# Antibody Fv mutations at the surface of a RelE/ParE family toxin

The target was a bacterial RelE/ParE family toxin from a type II toxin-antitoxin system. The site lay in its N-terminal half, across a short strand and two helical stretches bearing hydrophobic and acidic side chains. All structures and outcomes here were computed, not measured.

Target sequence: MAEVSIRFHPLAAEEAEAARSWYFQRNASLSDAFLQELDVAVRNIAEGPERWPSFHSRFRRYLLRRFPFSVVYRSKGAVIEVLAVAHHRRKPGYWRDR

Starting Fv: VH: QVQLQESGPGLVKPSETLSLTCTVSGGKINYEIEYWTWIRQSPGKGLEWIGHITYSGSTNYNPSLKSRLTISIDTSKTQFSLKLSSVTAADTAIYYCVRSFNAYSYLIWGQGTMVTVSS VL: DIQMTQSPSSLSASVGDRVTITCQASQDIDDYLNWYQQKPGKAPKLLIYDASNLHTGVPSRFSGSGSGTDFTFTISSLQPEDIATYFCQHIDDTRSAFGGGTKVEIK

A model of the two together, with the target as the first chain:
Amino acid sequence: MAEVSIRFHPLAAEEAEAARSWYFQRNASLSDAFLQELDVAVRNIAEGPERWPSFHSRFRRYLLRRFPFSVVYRSKGAVIEVLAVAHHRRKPGYWRDR
Amino acid sequence: QVQLQESGPGLVKPSETLSLTCTVSGGKINYEIEYWTWIRQSPGKGLEWIGHITYSGSTNYNPSLKSRLTISIDTSKTQFSLKLSSVTAADTAIYYCVRSFNAYSYLIWGQGTMVTVSS
Amino acid sequence: DIQMTQSPSSLSASVGDRVTITCQASQDIDDYLNWYQQKPGKAPKLLIYDASNLHTGVPSRFSGSGSGTDFTFTISSLQPEDIATYFCQHIDDTRSAFGGGTKVEIK
């Protein structure tokens, strides 16, 4: 099994925390469910980074099941870089220059 | 909102074990994507990374401290802890706990707690 | 093991001056370098991440540049509230290393 390291871009980390905080203020259980899905997403990406759909050429996208967010990532050597935790209403590709 | 608070004795005698706890509120510590980090700051060495732990118990330690260092996590109490054995005056510092999504950048810091190693 | 050499260790400047701080890594770290501001009695605060990107809410007078081993942090017009110690940091998923810090004071 190849050793795959996941790295969050700081803006992706900010997006994840902003979403978590927004859900927490609505309902603490939603906040927990969001983080749980994000955790599962990162694990699934790490286990098989090539399994998920290509997205804008060199990127790939993992859709969360119960939340309107996608984890956008790319390979950077032996590291998988999460470029965005992107709300589906955001402008497509806004993370491209990260 | 996630908040971090360091706690433990402010004074530790030389050769004893320094023991600190970081209590996490406003969230859980059940997710592998989160890194729970200890950092210290002293007049002589400035800021120094101590190490981190993830939910599963995976750790990375500063090599200069590794032989004396244990970081552990207690998910049921929403806490993680630091033990540093055989302390000397060089271990006198302000100790911070920090949370991040992996170790990319340190956005959420505790308030810091001063630990003095003195006879 | 990566060492960060930061200079100067301290500086004094007048309000409105351009302030420049440098940080050198012992080996190529790409652009994985952050800059922090720390005021007395407070935890460090992230200003710049990945060498050149402003963290949310950071004033535009702060900037960073560089890649590889040589990095620069700049305050374009020093303000009284910028009195602080500034640190560079390299970070990856297994370790982190800080520069020695630069204390910035007003003349």
């Amino acid at each position: 099994m190849a050793e795959v390291s996941i790295r969050f871009h700081p803006l992706a980390a900010e997006e994840a925390e902003a979403a978590r905080s927004w859900y927490f203020q609505r309902n603490a259980s939603l906040s927990d469910a969001f983080l749980q899905e994000l955790d599962v997403a990162v694990r699934n990406i790490a286990e098989g980074p090539e399994r998920w759909p290509s997205f804008h050429s060199r990127f790939r996208r993992y859709l969360l099941r119960r939340f309107p967010f996608s984890v956008v990532y790319r390979s950077k050597g032996a590291v998988i870089e999460v470029l965005a935790v992107a709300h589906h209403r955001r402008k497509p590709g806004y993370w491209r220059d990260r | 909102q996630v908040q971090l608070q360091e706690s433990g004795p402010g004074l530790v005698k030389p050769s004893e074990t320094l023991s600190l706890t970081c209590t996490v509120s406003g969230g859980k510590i059940n997710y592998e994507i989160e890194y729970w980090t200890w950092i210290r700051q002293s007049p002589g060495k400035g800021l120094e990374w101590i190490g981190h732990i993830t939910y599963s118990g995976s750790t990375n330690y500063n090599p200069s401290l590794k032989s004396r260092l244990t970081i552990s996590i207690d998910t049921s109490k929403t806490q993680f802890s630091l033990k540093l054995s055989s302390v000397t005056a060089a271990d006198t510092a302000i100790y911070y706990c920090v949370r991040s999504f992996n170790a990319y950048s340190y956005l959420i810091w505790g308030q810091g707690t001063m630990v003095t190693v003195s006879s | 093991d990566i060492q960060m050499t930061q200079s100067p260790s301290s500086l004094s400047a007048s309000v409105g001056d351009r302030v420049t701080i440098t940080c050198q890594a012992s080996q190529d770290i790409d652009d994985y370098l952050n800059w922090y501001q720390q005021k007395p009695g407070k935890a460090p605060k992230l200003l710049i991440y990945d060498a050149s990107n402003l963290h949310t809410g950071v004033p535009s007078r702060f900037s960073g540049s560089g890649s590889g081993t040589d990095f620069t942090f700049t305050i374009s017009s020093l303000q009284p509230e910028d009195i602080a110690t500034y640190f560079c940091q390299h970070i990856d998923d297994t370790r982190s290393a800080f520069g020695g810090g630069t204390k910035v004071e007003i003349k």

Binder residues are marked HC (heavy chain) or LC (light chain), and unmarked residues belong to the target. Numbering is sequential along each chain and follows no antibody scheme. Each mutant was compared with the parent sequence, the best design at that point.

## 1. HC position 102

Changing HC N to E at position 102, in CDR-H3, was predicted to destabilize the complex severely. The asparagine had hydrogen-bonded to the backbone of target I6. Glutamate is longer, charged and unable to donate a side-chain hydrogen bond, which may have mattered, but the mutant could not be placed reliably.

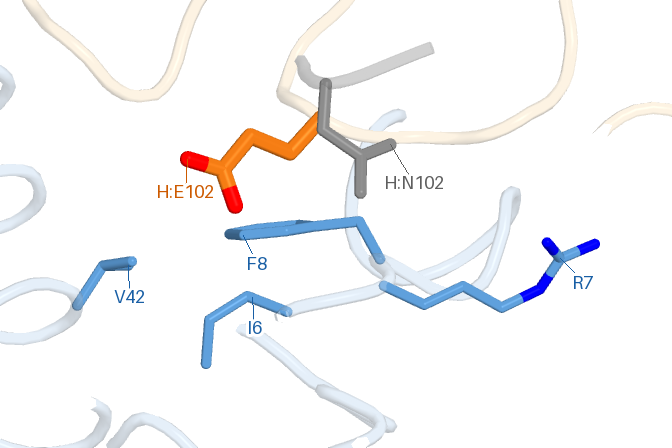
HC N to E at position 102, with the old side chain gray, the new one orange and target I6, R7, F8 and V42 blue. Each close-up shows one of several predicted models, with close polar atoms joined by dashes; the text follows the consensus of the predictions, so the two can differ.

## 2. HC position 28

Predicted affinity fell sharply with HC K to P at position 28, in CDR-H1. The lysine had rested against target D32 and formed a salt bridge with it. No dependable pose emerged, though lost charge and proline's restricted backbone were both plausible causes.

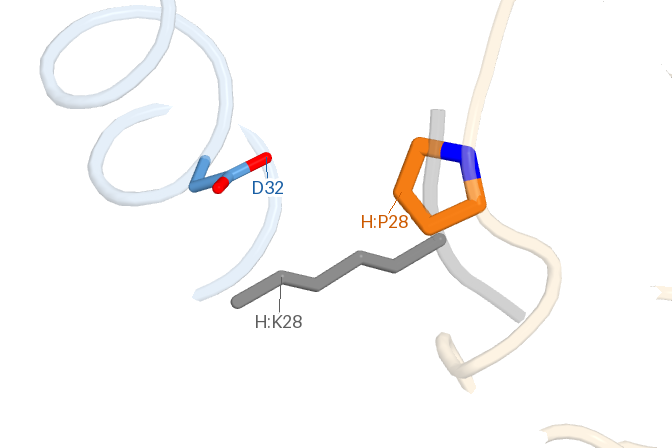
HC K to P at position 28, beside target D32.

## 3. HC positions 33 and 101

A mutant combining HC I to T at position 33 (CDR-H1) and HC F to L at position 101 (CDR-H3) came out far behind in the prediction. The isoleucine had contacted target L38, D39 and V42, while the phenylalanine had covered F8, A13, A16, E17 and L35. Smaller side chains probably filled this largely hydrophobic surface poorly, but the geometry was uncertain and neither mutation was isolated.

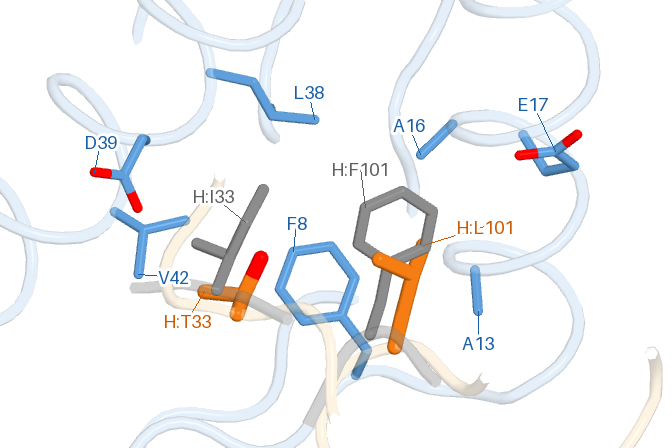
HC I to T at position 33 and F to L at position 101, among target F8, A13, A16, E17, L38, D39 and V42.

## 4. HC position 99

The modelled interaction got much weaker with HC R to G at position 99, in CDR-H3. The arginine had formed a salt bridge with target E17, despite lying near the like-charged R20. That pairing may have outweighed the repulsion, or glycine may have loosened the loop. The mutant's placement was too doubtful to tell.

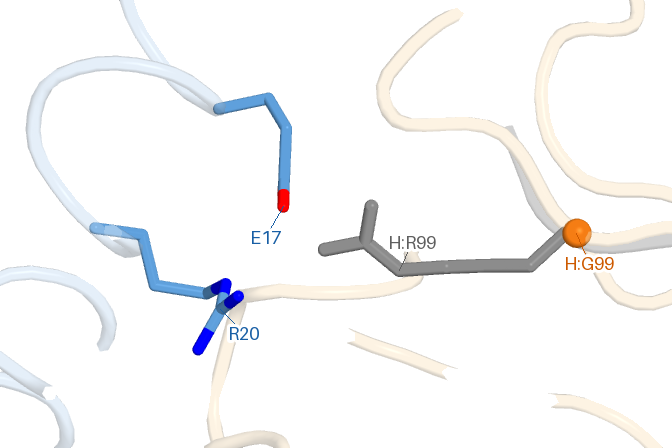
HC R to G at position 99, overlaid on the earlier design's pose, with target E17 and R20.

## 5. HC positions 34 and 102

Together, HC E to R at position 34 (CDR-H1) and HC N to H at position 102 lowered predicted affinity. The glutamate had only grazed target L35, and the asparagine had bonded to the I6 backbone. Without a trustworthy pose, the loss could not be traced to either bulkier residue. The starting Fv remained the parent sequence.

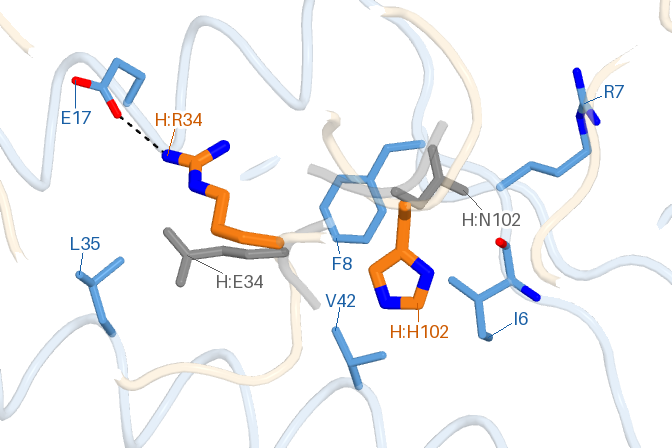
HC E to R at position 34 and N to H at position 102, with target I6, R7, F8, E17, L35 and V42.

## 6. LC position 91

LC I to Y at position 91, in CDR-L3, was predicted to stabilize the complex and was carried forward. The isoleucine had reached target R7 through a backbone hydrogen bond, whereas tyrosine both hydrogen-bonded to R7 and lay against it. Aromatic rings suit arginine's flat charged group, which may explain the gain even though HC N102 lost its bond to I6.

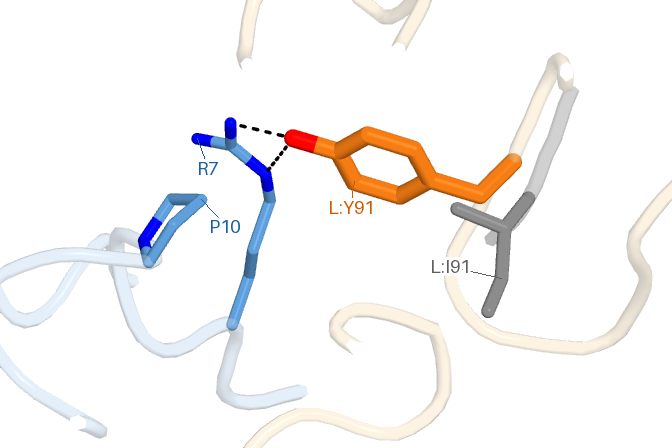
LC I to Y at position 91, near target R7 and P10.

## 7. HC position 29 and LC position 55

With HC I to H at position 29 (CDR-H1) and LC H to F at position 55 (CDR-L2), predicted affinity rose, and both mutations entered the parent sequence. Neither residue at HC position 29 touched the target consistently. The LC histidine had contacted and hydrogen-bonded to target E14; phenylalanine gave up that bond but spread across P10, L11 and E14.

Elsewhere, HC Y104 gained packing against P10, as did LC T56 against E14. HC K28 exchanged its D32 salt bridge for a backbone hydrogen bond, and LC Y32 no longer rested on R7. Broader nonpolar coverage was a plausible explanation, although the two mutations were not tested separately.

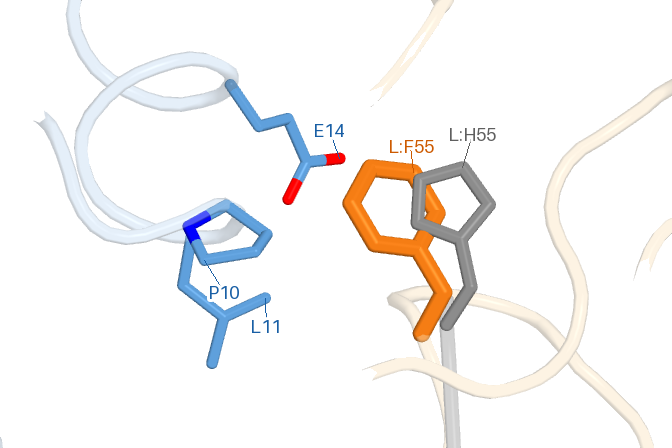
LC H to F at position 55, with target P10, L11 and E14.

## 8. HC position 31

HC Y to R at position 31, in CDR-H1, greatly weakened the modelled interaction. The tyrosine had hydrogen-bonded to the backbone of target D32 and lain along L35, Q36 and D39. The new contacts could not be established, but the result suggested that this helix favored a ring over a flexible cation, despite its acidic residues.

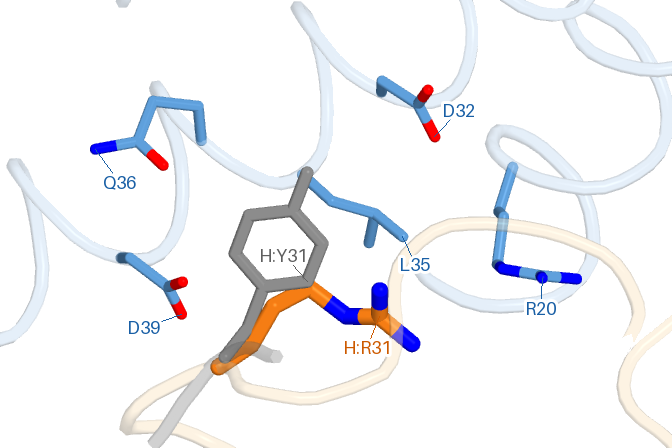
HC Y to R at position 31, with target R20, D32, L35, Q36 and D39.

## 9. HC position 103

Predicted affinity was essentially unchanged by HC A to E at position 103, in CDR-H3, and the mutation was not kept. Alanine had made no persistent contact, and glutamate merely brushed target R7. The opposite charges formed no salt bridge, consistent with a peripheral position.

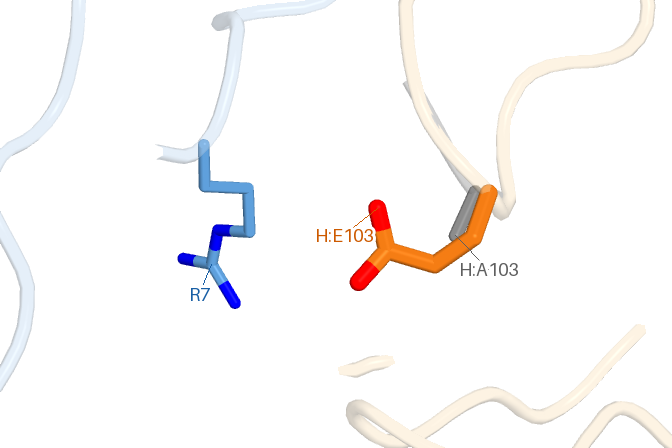
HC A to E at position 103, near target R7.

## 10. HC position 32

The mutant with HC E to R at position 32, in CDR-H1, finished far behind in the prediction. The glutamate had hydrogen-bonded to target D39 through its backbone, which arginine could in principle also do. The contacts therefore did not explain the loss, and the new binding geometry was unresolved.

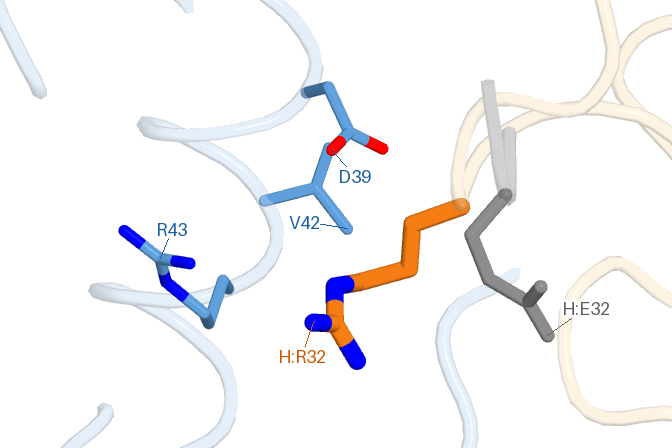
HC E to R at position 32, with target D39, V42 and R43.

## 11. HC position 107

HC L to I at position 107, in CDR-H3, was predicted to destabilize the complex. Leucine had touched target A13 and E14, but isoleucine retained only E14. Branching closer to the backbone apparently kept an equally large side chain from reaching the small alanine.

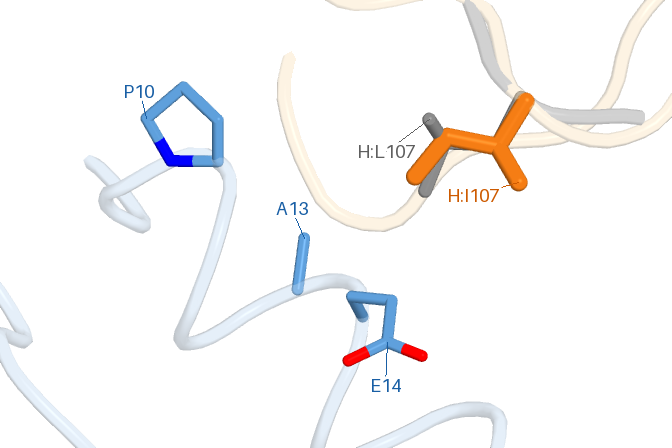
HC L to I at position 107, beside target P10, A13 and E14.

## 12. HC position 34

The modelled interaction got much stronger with HC E to L at position 34, and this mutant became the parent sequence. Glutamate had made only glancing contact with target L35, leucine made no lasting contact, and LC T56 lost its hydrogen bond to E14. Direct contacts thus did not account for the gain. An uncharged, hydrophobic residue may have supported CDR-H1 better or eased the approach to an acidic surface.

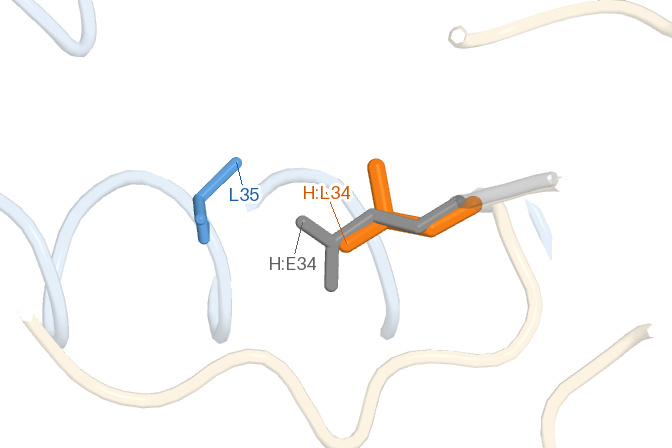
HC E to L at position 34, with target L35.

## 13. HC positions 33 and 108

Predicted affinity fell steeply when HC I to V at position 33 was paired with HC I to H at position 108 (CDR-H3). Valine kept the backbone hydrogen bond to target D39 and the packing against D39 and V42, but no longer reached L38. Histidine lost the contact that HC I108 had made with E17. Reduced packing at either position, or both, could have been responsible.

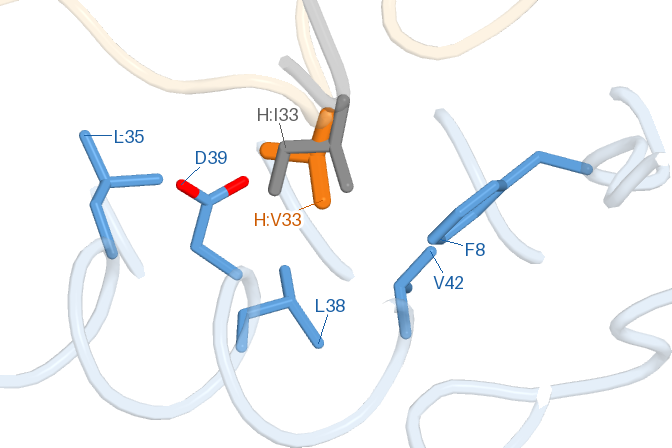
HC I to V at position 33, among target F8, L35, L38, D39 and V42.

## 14. LC position 49

The framework mutation LC Y to N at position 49 came out behind in the prediction. Tyrosine had spanned target H9, P10 and L11, while the smaller asparagine reached only P10. LC T56 traded packing against E14 for hydrogen bonds, and HC F101 lost contact with F8. The added polar contacts seemingly did not replace the aromatic coverage.

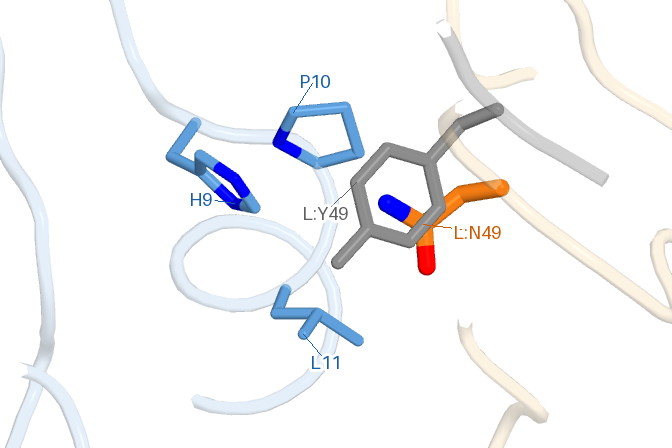
LC Y to N at position 49, with target H9, P10 and L11.

## 15. HC position 31

HC Y to R at position 31, now in a parent sequence carrying HC L34, weakened the modelled interaction. Arginine still lay along target L35, Q36 and D39 but lacked tyrosine's hydrogen bond to the D32 backbone. At target R20, HC G26 gained a backbone hydrogen bond and HC V2 lost its packing. Taken with mutant 8, this suggested that arginine could not reproduce the fit of tyrosine's ring and hydroxyl.

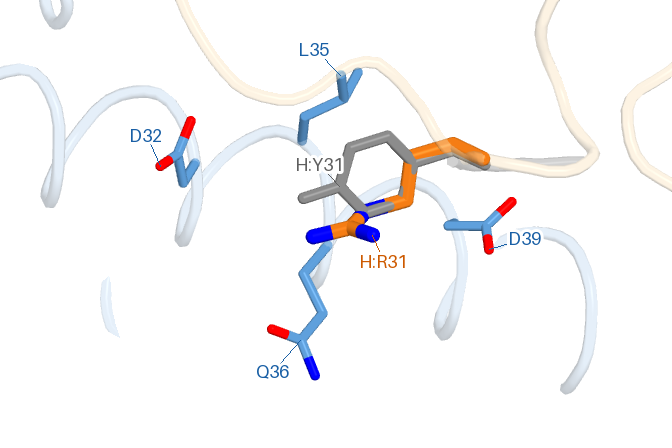
HC Y to R at position 31, alongside target D32, L35, Q36 and D39.

## 16. HC position 105 and LC position 93

Combining HC S to H at position 105 (CDR-H3) with LC D to E at position 93 (CDR-L3) was predicted to destabilize the complex. Histidine kept serine's contact with target P10, while glutamate lost aspartate's marginal contact with R7. Neighboring HC Y104 lost both its hydrogen bond to the F8 backbone and its packing against P10. The larger histidine may have displaced it, although the LC mutation could also have contributed.

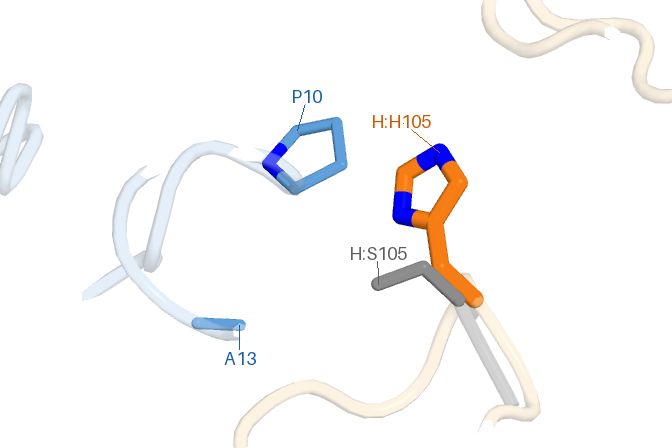
HC S to H at position 105, near target P10 and A13.

## Final design

Mutant 12 was the best overall and came out far ahead of the starting Fv in the prediction, with a confidently modelled interface. It carried HC I to H at position 29, HC E to L at position 34, LC H to F at position 55 and LC I to Y at position 91.

Final Fv: VH: QVQLQESGPGLVKPSETLSLTCTVSGGKHNYEILYWTWIRQSPGKGLEWIGHITYSGSTNYNPSLKSRLTISIDTSKTQFSLKLSSVTAADTAIYYCVRSFNAYSYLIWGQGTMVTVSS VL: DIQMTQSPSSLSASVGDRVTITCQASQDIDDYLNWYQQKPGKAPKLLIYDASNLFTGVPSRFSGSGSGTDFTFTISSLQPEDIATYFCQHYDDTRSAFGGGTKVEIK

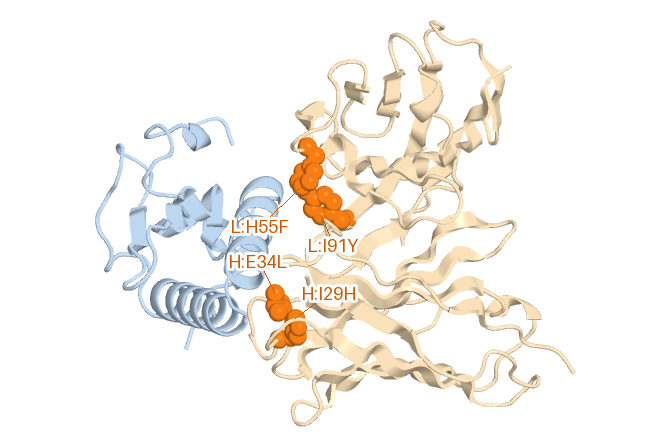
The final complex, with the target pale blue, the binder pale orange and side chains that differ from the start as orange spheres.

## What the predictions favored

The predictions favored aromatic and aliphatic coverage of the target helices: HC F101 between them, HC I33 reaching L38 and V42, HC L107 on A13 and E14, and HC I108 on E17. Rings at LC positions 49 and 55 suited the P10 and L11 patch. Support for HC I33, HC F101, HC I108 and LC F55 came only from paired mutations.

The favored polar anchors were HC Y31 and HC Y104, both bonded to target backbone, the small amide of HC N102, finally bonded to the F8 backbone, and HC R99 paired with E17. Leucine was preferred at HC position 34 and tyrosine at LC position 91, although neither was among the final direct contacts.

The predictions argued against proline at HC position 28, glycine at HC position 99, glutamate at HC position 102, smaller or reshaped packing residues, and possibly added bulk beside HC Y104. They also disfavored arginine at HC positions 31 and 32, even though the facing helix was acidic.